Designing a nanobody against a BrnT family toxin

The site on this BrnT family toxin posed a mixed chemical problem. It combined a cluster of acidic side chains, which are costly to strip of water, with a hydrophobic patch and a strand offering backbone hydrogen bonds. A nanobody had to accommodate them all at once. All structures and outcomes described here were model predictions, untested by experiment.

Target sequence: MPDMPLSYRPPLEFEWDARKAASNASKHGITFDDGIDLFTDPGHVVWDVSRPEDREVRWKAIGMIDGRIFVAVFVWRAAVARLISVRRANRREERIYGDRKNEA

Starting nanobody: EVQLVESGGGLVQAGGSLRLSCAASGRTSSISIMGWFRQAPGKERTFVARIYWRNGYTYYADSVKGRFTISRDNAKNTVYLQMNSLKPEDTAIYYCAAVARQGYDGAKIYWGQGTQVTVSS

Folding the sequences together gives this model.
Amino acid sequence: MPDMPLSYRPPLEFEWDARKAASNASKHGITFDDGIDLFTDPGHVVWDVSRPEDREVRWKAIGMIDGRIFVAVFVWRAAVARLISVRRANRREERIYGDRKNEA
Amino acid sequence: EVQLVESGGGLVQAGGSLRLSCAASGRTSSISIMGWFRQAPGKERTFVARIYWRNGYTYYADSVKGRFTISRDNAKNTVYLQMNSLKPEDTAIYYCAAVARQGYDGAKIYWGQGTQVTVSS
């Protein structure tokens, strides 16, 4: 089970590359500005998903928007979350979300 | 920046009604979504209702469907939460939240300070 970092605070400020946002909306059917609602879900979880070749830590957030589970990948820019992608969660990710809620 | 101020909370008997307001001020033209959350004593904050500014679509938590209605005043930067058939379990601090776009390449989430709703049996 992924663990949320002890010092994690949900971001309040978001940025992204406008071309990636357009590509994401075309590919996944959700805009970045709609997708950031997952961070208002008090039960959202985050964990490190960095690959060995990555030069900075990549984070995955899983959260609920209007009864559906979404996933965002982002990196930190100081206190700002820079979004890389937003999409619907797959079944594995939905189970991770459900398990974290049940631990409360 | 955007500031959100909730009002309309108070003490009410079970079965009663209250109407909460959330007035947005500051740079409000970029607000795209507004919503309500609540936090009962000793519990986590939970979602209550959301309204999307562009099309007026609304969404509710299961626990409040049929009893609560979120609405907006198009002429004002204000959203309302009409709460009917109130139950003691609705007792909580109610928080307003807003998502505001920052051009095409960013956004911010804003939270209000909260308003207390207490439902007595």
């Amino acid at each position: 089970m992924p663990d949320m970092p002890l010092s994690y605070r949900p971001p309040l400020e978001f940025e992204w590359d406008a071309r990636k946002a357009a590509s994401n909306a075309s590919k996944h059917g959700i805009t970045f500005d709609d997708g950031i609602d997952l961070f208002t879900d008090p039960g959202h979880v985050v964990w490190d998903v960095s690959r060995p070749e990555d030069r900075e830590v990549r984070w995955k957030a899983i959260g609920m928007i209007d009864g559906r589970i979404f996933v965002a990948v982002f990196v930190w820019r100081a206190a700002v979350a820079r979004l890389i992608s937003v999409r619907r969660a797959n079944r594995r990710e939905e189970r991770i979300y459900g398990d974290r809620k049940n631990e409360a | 920046e955007v500031q959100l101020v909730e009002s309309g909370g108070g003490l009410v008997q079970a079965g009663g009604s209250l109407r909460l307001s959330c007035a947005a001020s500051g740079r409000t033209s970029s607000i795209s979504i507004m919503g309500w959350f609540r936090q009962a004593p000793g519990k986590e904050r939970t979602f209550v209702a959301r309204i999307y500014w562009r099309n007026g679509y609304t969404y509710y938590a299961d626990s409040v469907k049929g009893r609560f209605t979120i609405s907006r005043d198009n002429a004002k930067n204000t959203v309302y939460l009409q709460m009917n058939s109130l139950k003691p379990e609705d007792t909580a601090i109610y928080y307003c939240a807003a998502v505001a776009r920052q051009g095409y390449d960013g956004a911010k989430i804003y939270w209000g300070q909260g308003t207390q709703v207490t439902v007595s049996s």

Residues are numbered sequentially along each chain, not by an antibody scheme. In the starting design, the binder's CDR3 loop made backbone hydrogen bonds with target Leu12, Phe14 and Trp16. CDR2 faced target Asp37 and Asp66, while framework residues Phe37, Arg45 and Trp111 covered target Thr40 and Pro42. Each step mutated the incumbent, the best design so far, and was judged against it.

1. Mutating binder Arg50 to Gln and Asp105 to Arg was likely a large setback. Arg50 had formed salt bridges with target Asp37 and Asp66 and a hydrogen bond to Thr40, while Asp105 had lain against target Trp16, backbone bonded to backbone. The variant could not be placed reliably. Losing the salt bridges was a plausible cause, but the mutations were not separated.

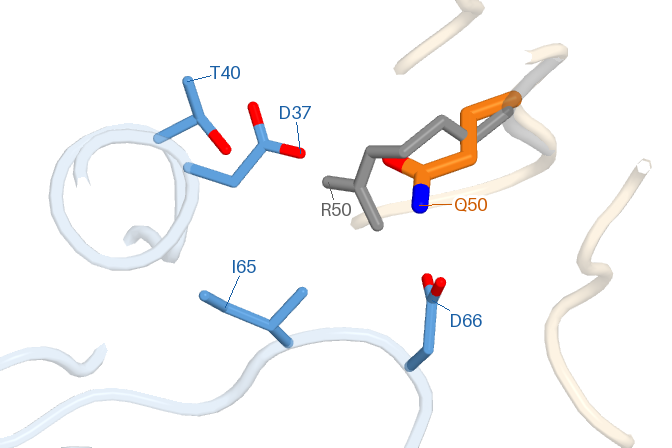
Arg50 to Gln, overlaid on the earlier pose, with the old side chain gray, the new one orange, and target Asp37, Thr40, Ile65 and Asp66 blue. Throughout, dashed lines are the polar contacts of just the one model drawn; some don't hold up in repeat predictions, and the text doesn't count them.

2. The predicted effect of changing binder Tyr104 to Asp and Ala107 to Gly was to strengthen binding. Both positions kept their backbone hydrogen bonds, to target Trp16 and Phe14 respectively, although residue 107 no longer rested on Trp16. Binder Phe37 gained contact with target Pro42, and binder Ile109 with target Phe39, while binder Tyr59 lost its bond to the backbone of target Asp66. The smaller residues may have let CDR3 settle better, but neither could be credited alone. Both were carried forward.

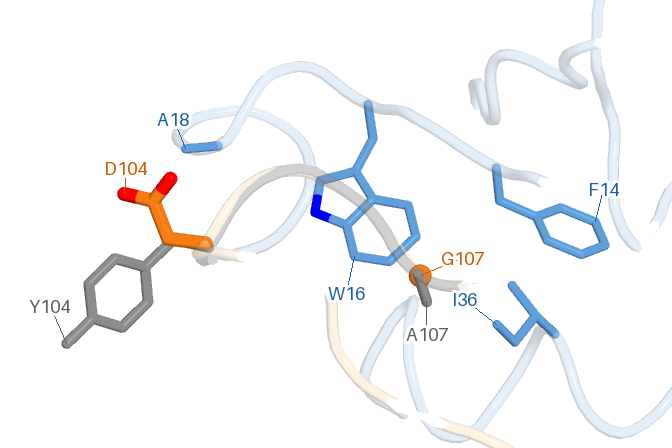
Tyr104 to Asp and Ala107 to Gly, with target Phe14, Trp16, Ala18 and Ile36.

3. Computed affinity after mutating binder Tyr52 to Gln and Tyr59 to Gln turned out far lower. Both CDR2 tyrosines had leaned on target Asp66, with Tyr52 hydrogen-bonding to it and Tyr59 to the backbone of target Gly67. Gln59 still touched Asp66, but Gln52 only grazed target Asp34. Flexible amides apparently could not replace this pair of rings.

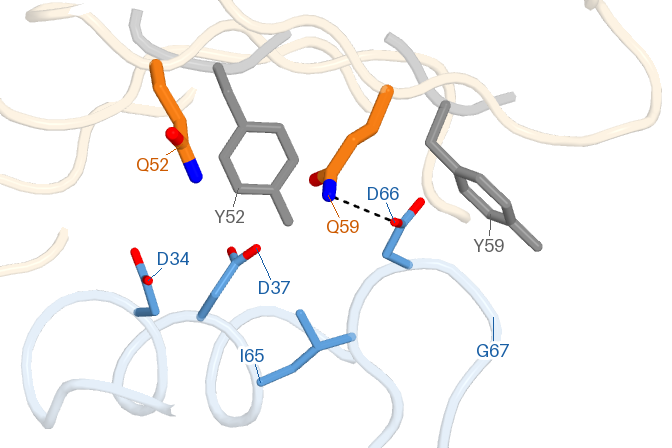
Tyr52 to Gln and Tyr59 to Gln, with target Asp34, Asp66 and Gly67.

4. Probably, changing binder Tyr59 to Leu left the nanobody binding much less tightly, according to the model. Leucine stayed against target Asp66 but lost the hydrogen bond to Gly67, and binder Phe37 parted from target Pro42. Hydrophobic bulk alone seemed insufficient, although this step removed ring and hydroxyl together.

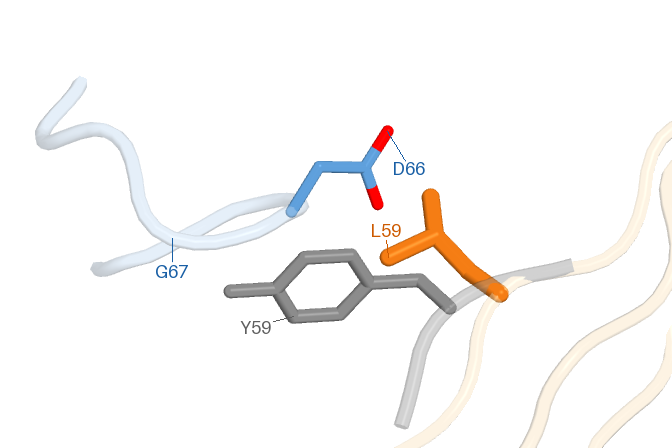
Tyr59 to Leu, with target Asp66 and Gly67.

5. The predicted verdict on binder Ile33 to Arg was an improvement. In CDR1, isoleucine had set a nonpolar side chain against target Asp37. Arginine formed salt bridges with target Asp33 and Asp37, and also lay along Asp33 and hydrogen-bonded to its backbone, plausibly giving the acidic helix a better partner. Elsewhere, binder Glu44 paired with target Arg100 and binder Ile109 reached target Ile36, while binder Arg54 lost a salt bridge to target Asp34 and binder Tyr52 lost its packing against target Asp66. This variant became the incumbent.

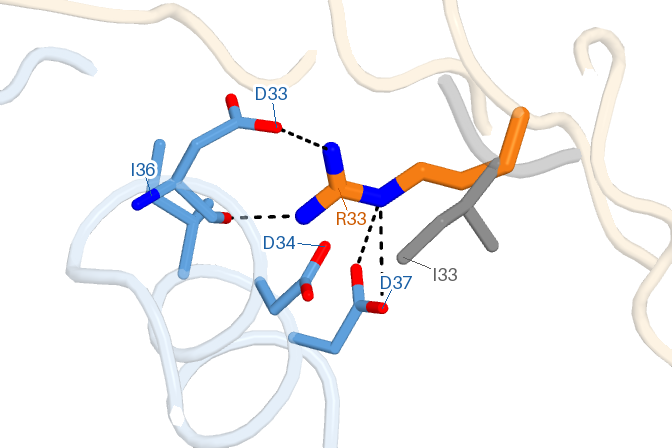
Ile33 to Arg, with target Asp33, Asp34, Ile36 and Asp37.

6. Mutating binder Arg101 to Phe was likely a wash. This CDR3 position lost its salt bridge with target Asp33 but still rested against that residue. The charge seemed dispensable, perhaps because binder Arg33 already paired with the same carboxylate. The incumbent stayed.

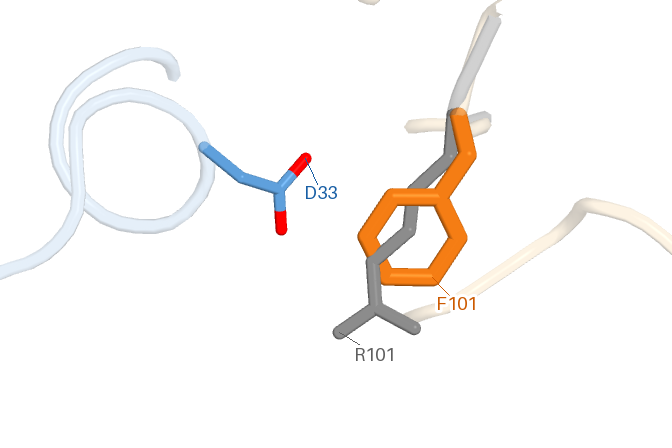
Arg101 to Phe, with target Asp33.

7. What binder Gly106 to Asp did to modelled binding was weaken it. Glycine had only skimmed target Phe14, Glu15 and Trp16. Aspartate pressed against Glu15, bringing like charges together, which may explain the cost. Binder Phe37 also lost contact with target Pro42.

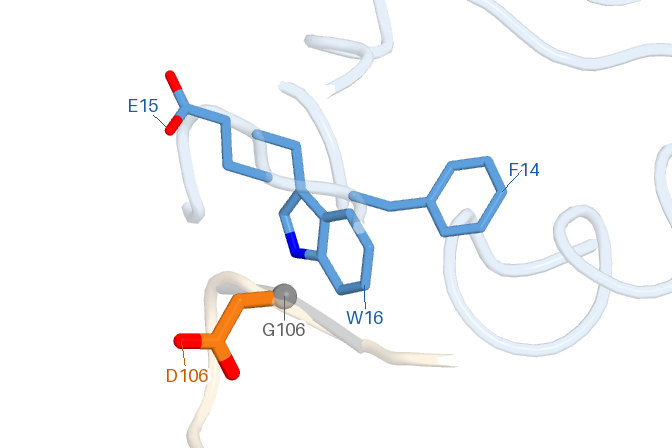
Gly106 to Asp, with target Phe14, Glu15 and Trp16.

8. Predicted affinity following binder Ile109 to Thr was far lower. Isoleucine had nestled among target Leu12, Phe14, Ile36, Phe39 and Thr40, its backbone bonded to that of Leu12. No dependable arrangement of the complex emerged with threonine. A smaller side chain carrying a hydroxyl presumably suited this largely hydrophobic patch poorly.

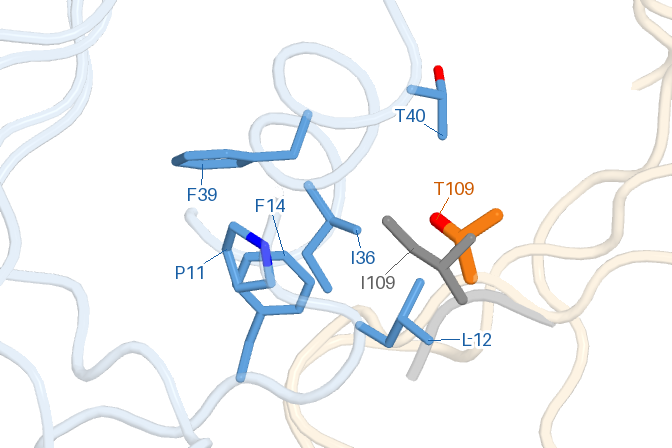
Ile109 to Thr, overlaid on the earlier pose, with target Leu12, Phe14, Ile36, Phe39 and Thr40.

9. Changing binder Arg50 to Tyr and Asp104 to Gly was expected to leave the nanobody binding much less tightly. Tyr50 touched target Asp37 but made none of arginine's polar bonds, and Gly104 lost the backbone hydrogen bond to target Trp16. Binder Gln102 gained contact with target Glu13, but binder Phe37, Tyr52 and Tyr59 all lost interactions. The missing charge was a reasonable suspect, though glycine's flexibility could have contributed.

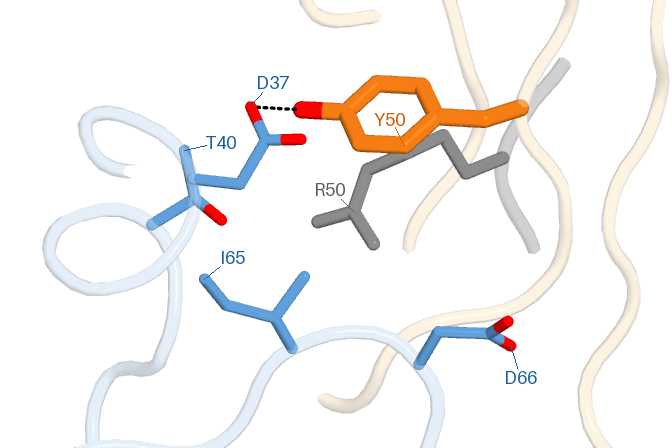
Arg50 to Tyr, with target Asp37, Thr40, Ile65 and Asp66.

10. For binder Arg50 to Leu, the prediction amounted to a large setback. The model found no trustworthy placement for the variant. This single mutation isolated the importance of Arg50: leucine could neither balance target Asp37 and Asp66 nor offer a side-chain hydrogen bond to Thr40, which probably accounted for the loss.

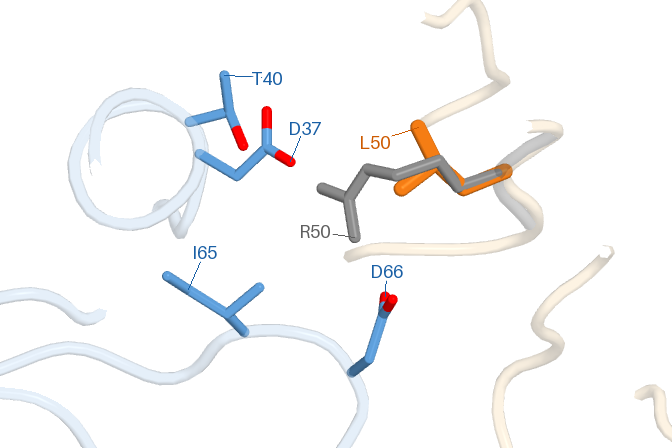
Arg50 to Leu, overlaid on the earlier pose, with target Asp37, Thr40, Ile65 and Asp66.

11. Mutating binder Arg33 to Leu was likely a major setback. Like the original isoleucine, leucine merely rested on target Asp37. The salt bridges to target Asp33 and Asp37 and the bond to the Asp33 backbone disappeared, as did the pairing of binder Glu44 with target Arg100. This supported the inference that the acidic helix favored a positive partner.

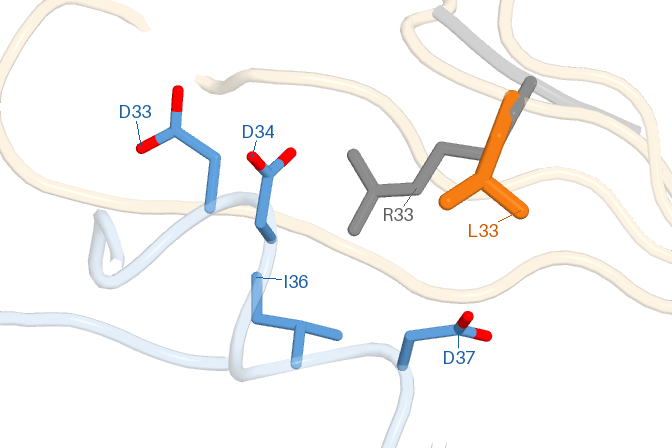
Arg33 to Leu, with target Asp33, Asp34, Ile36 and Asp37.

12. The computed effect of binder Asp104 to Glu and Lys108 to Thr was to leave binding about as it was. Glu104 preserved the backbone hydrogen bond to target Trp16. Lys108 had lain against target Glu13, whereas threonine only brushed Leu12 and Glu13, suggesting that this contact mattered little. Neither mutation was kept.

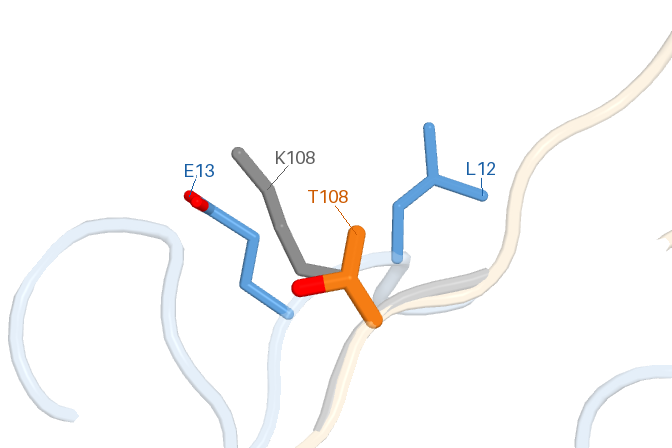
Lys108 to Thr, with target Leu12 and Glu13.

13. Modelled affinity following binder Arg33 to Lys turned out far lower. Lysine kept the bond to the backbone of target Asp33, but its salt bridges went to Asp34 and Asp37, and the nanobody shifted. Binder Ser32 bonded to target Asp33, binder Glu44 traded target Arg100 for Arg9, and binder Phe37 and Arg45 both left target Pro42. Positive charge alone apparently did not hold the arrangement in this background.

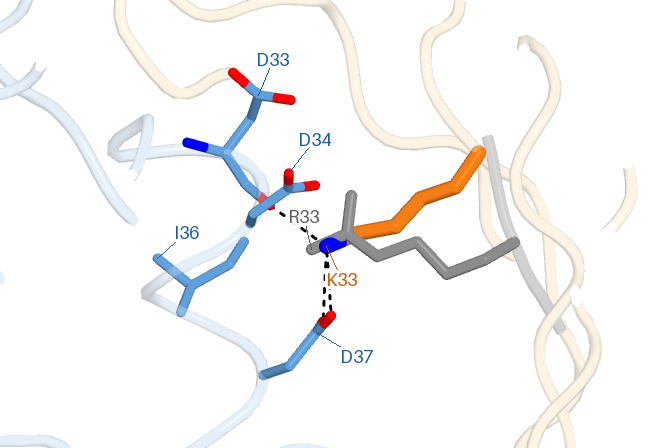
Arg33 to Lys, with target Asp33, Asp34, Ile36 and Asp37.

14. In the prediction, binder Tyr59 to Asn and Gly106 to Glu left the nanobody binding much less tightly. Tyr59 had covered target Asp66 and Gly67, but asparagine reached only Asp66. Glu106, like glycine, hardly met the target strand. Binder Arg50 lost its hydrogen bond to target Thr40, and binder Arg101 its salt bridge to target Asp33. The lost ring, the added acid near target Glu15, or both could have been responsible.

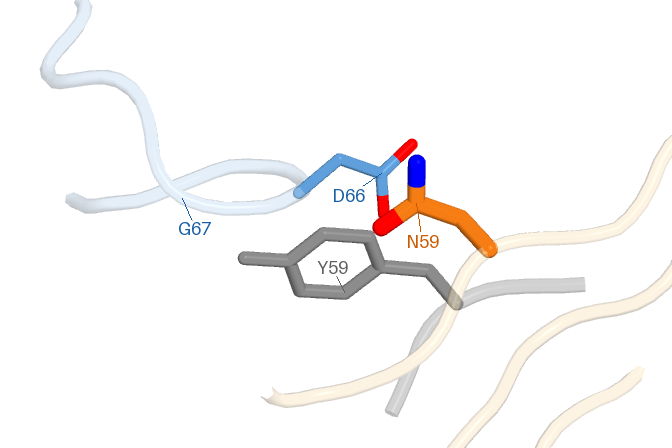
Tyr59 to Asn, with target Asp66 and Gly67.

15. The computed verdict on binder Arg101 to Pro was a neutral change. Like phenylalanine, proline kept contact with target Asp33 without the salt bridge. Tolerance of such different shapes suggested a permissive position. The incumbent retained arginine.

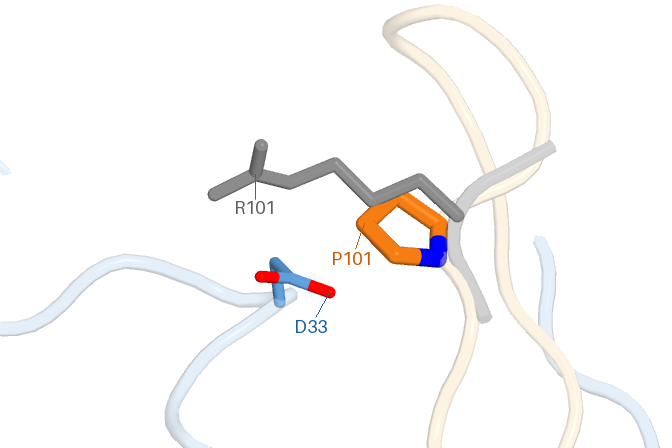
Arg101 to Pro, with target Asp33.

16. Mutating binder Asp104 to Thr was likely a wash. The backbone hydrogen bond to target Trp16 gave way to a glancing contact, so neither that bond nor the negative charge appeared essential. Aspartate stayed in the incumbent.

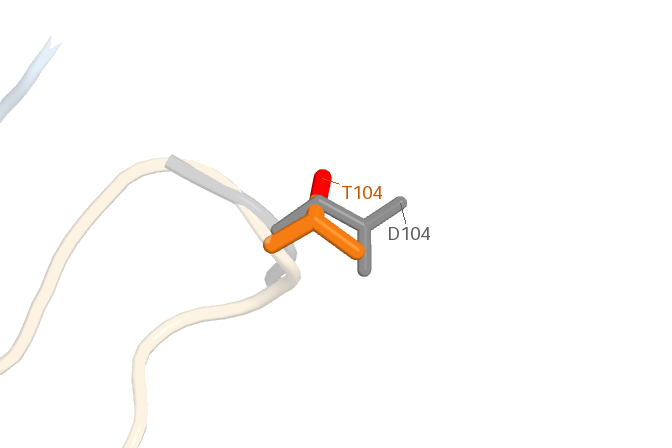
Asp104 to Thr, with no target residue near enough to be drawn.

17. What binder Tyr59 to Phe did to predicted binding was leave it essentially unchanged. Phenylalanine covered target Asp66 and Gly67 just as tyrosine had. Set beside the leucine result, this suggested that the flat aromatic ring mattered and the hydroxyl was optional. Tyrosine was retained.

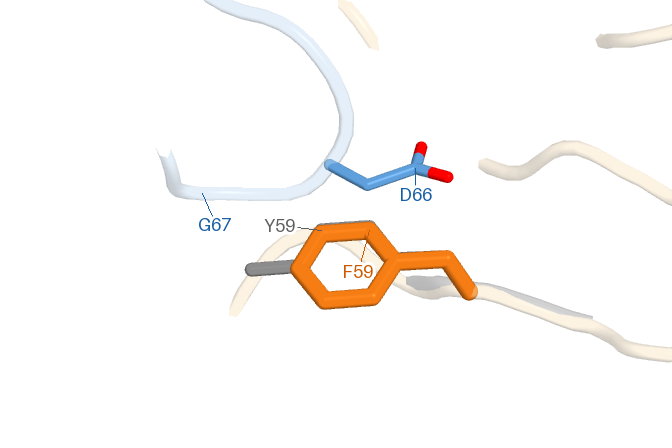
Tyr59 to Phe, with target Asp66 and Gly67.

18. Expected affinity following binder Arg33 to Lys and Asp105 to Pro came out about the same. Lys33 formed salt bridges with target Asp33, Asp34 and Asp37. Pro105 kept the backbone bond and packing with target Trp16 and also reached Ala18. Binder Ser32 and Tyr52 gained hydrogen bonds to the acidic helix, while binder Phe37, Glu44 and Arg101 lost contacts. Since lysine alone had fared far worse, proline appeared to compensate, perhaps by stiffening CDR3. It was never tried alone, and the incumbent stayed.

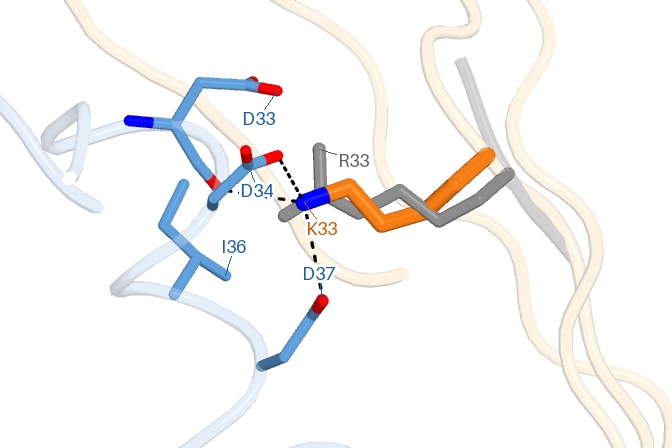
Arg33 to Lys, with target Asp33, Asp34, Ile36 and Asp37.

The best design overall came from step 5 and carried Ile33 to Arg, Tyr104 to Asp and Ala107 to Gly. It was predicted to bind far better than the starting nanobody, and its interface was modelled with confidence.

Final nanobody: EVQLVESGGGLVQAGGSLRLSCAASGRTSSISRMGWFRQAPGKERTFVARIYWRNGYTYYADSVKGRFTISRDNAKNTVYLQMNSLKPEDTAIYYCAAVARQGDDGGKIYWGQGTQVTVSS

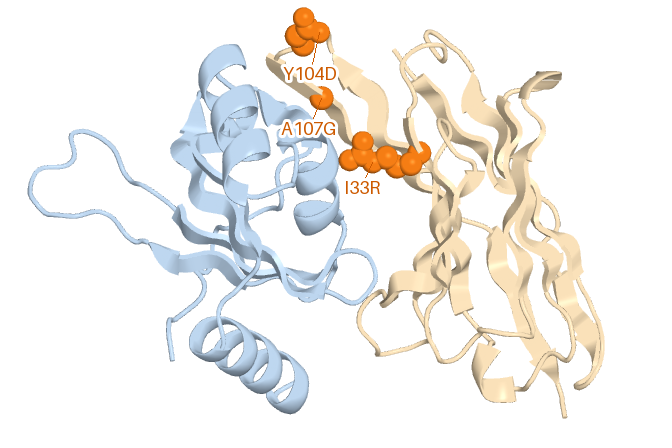
The final complex, with the target pale blue, the binder pale orange and the side chains that differ from the start as orange spheres.

The predictions favored a binder that met the target's acidic cluster with arginines: binder Arg33 against target Asp33 and Asp37, and binder Arg50 against target Asp37 and Asp66. They also favored an aromatic ring at binder position 59, over target Asp66 and Gly67, and hydrophobic isoleucine at binder position 109, in the patch around target Leu12 and Phe14. Along the target strand, CDR3 worked largely through its backbone, with glycine preferred to aspartate at 106 and with Asp104 and Gly107 beneficial as a pair. Binder positions 101, 104 and probably 108 tolerated variety.

The predictions argued against leucine at binder positions 33 or 50, a nonaromatic residue at 59, a small polar residue at 109, and an acid at 106, beside target Glu15. Lysine was no automatic substitute for binder Arg33, matching it only when accompanied by Pro105.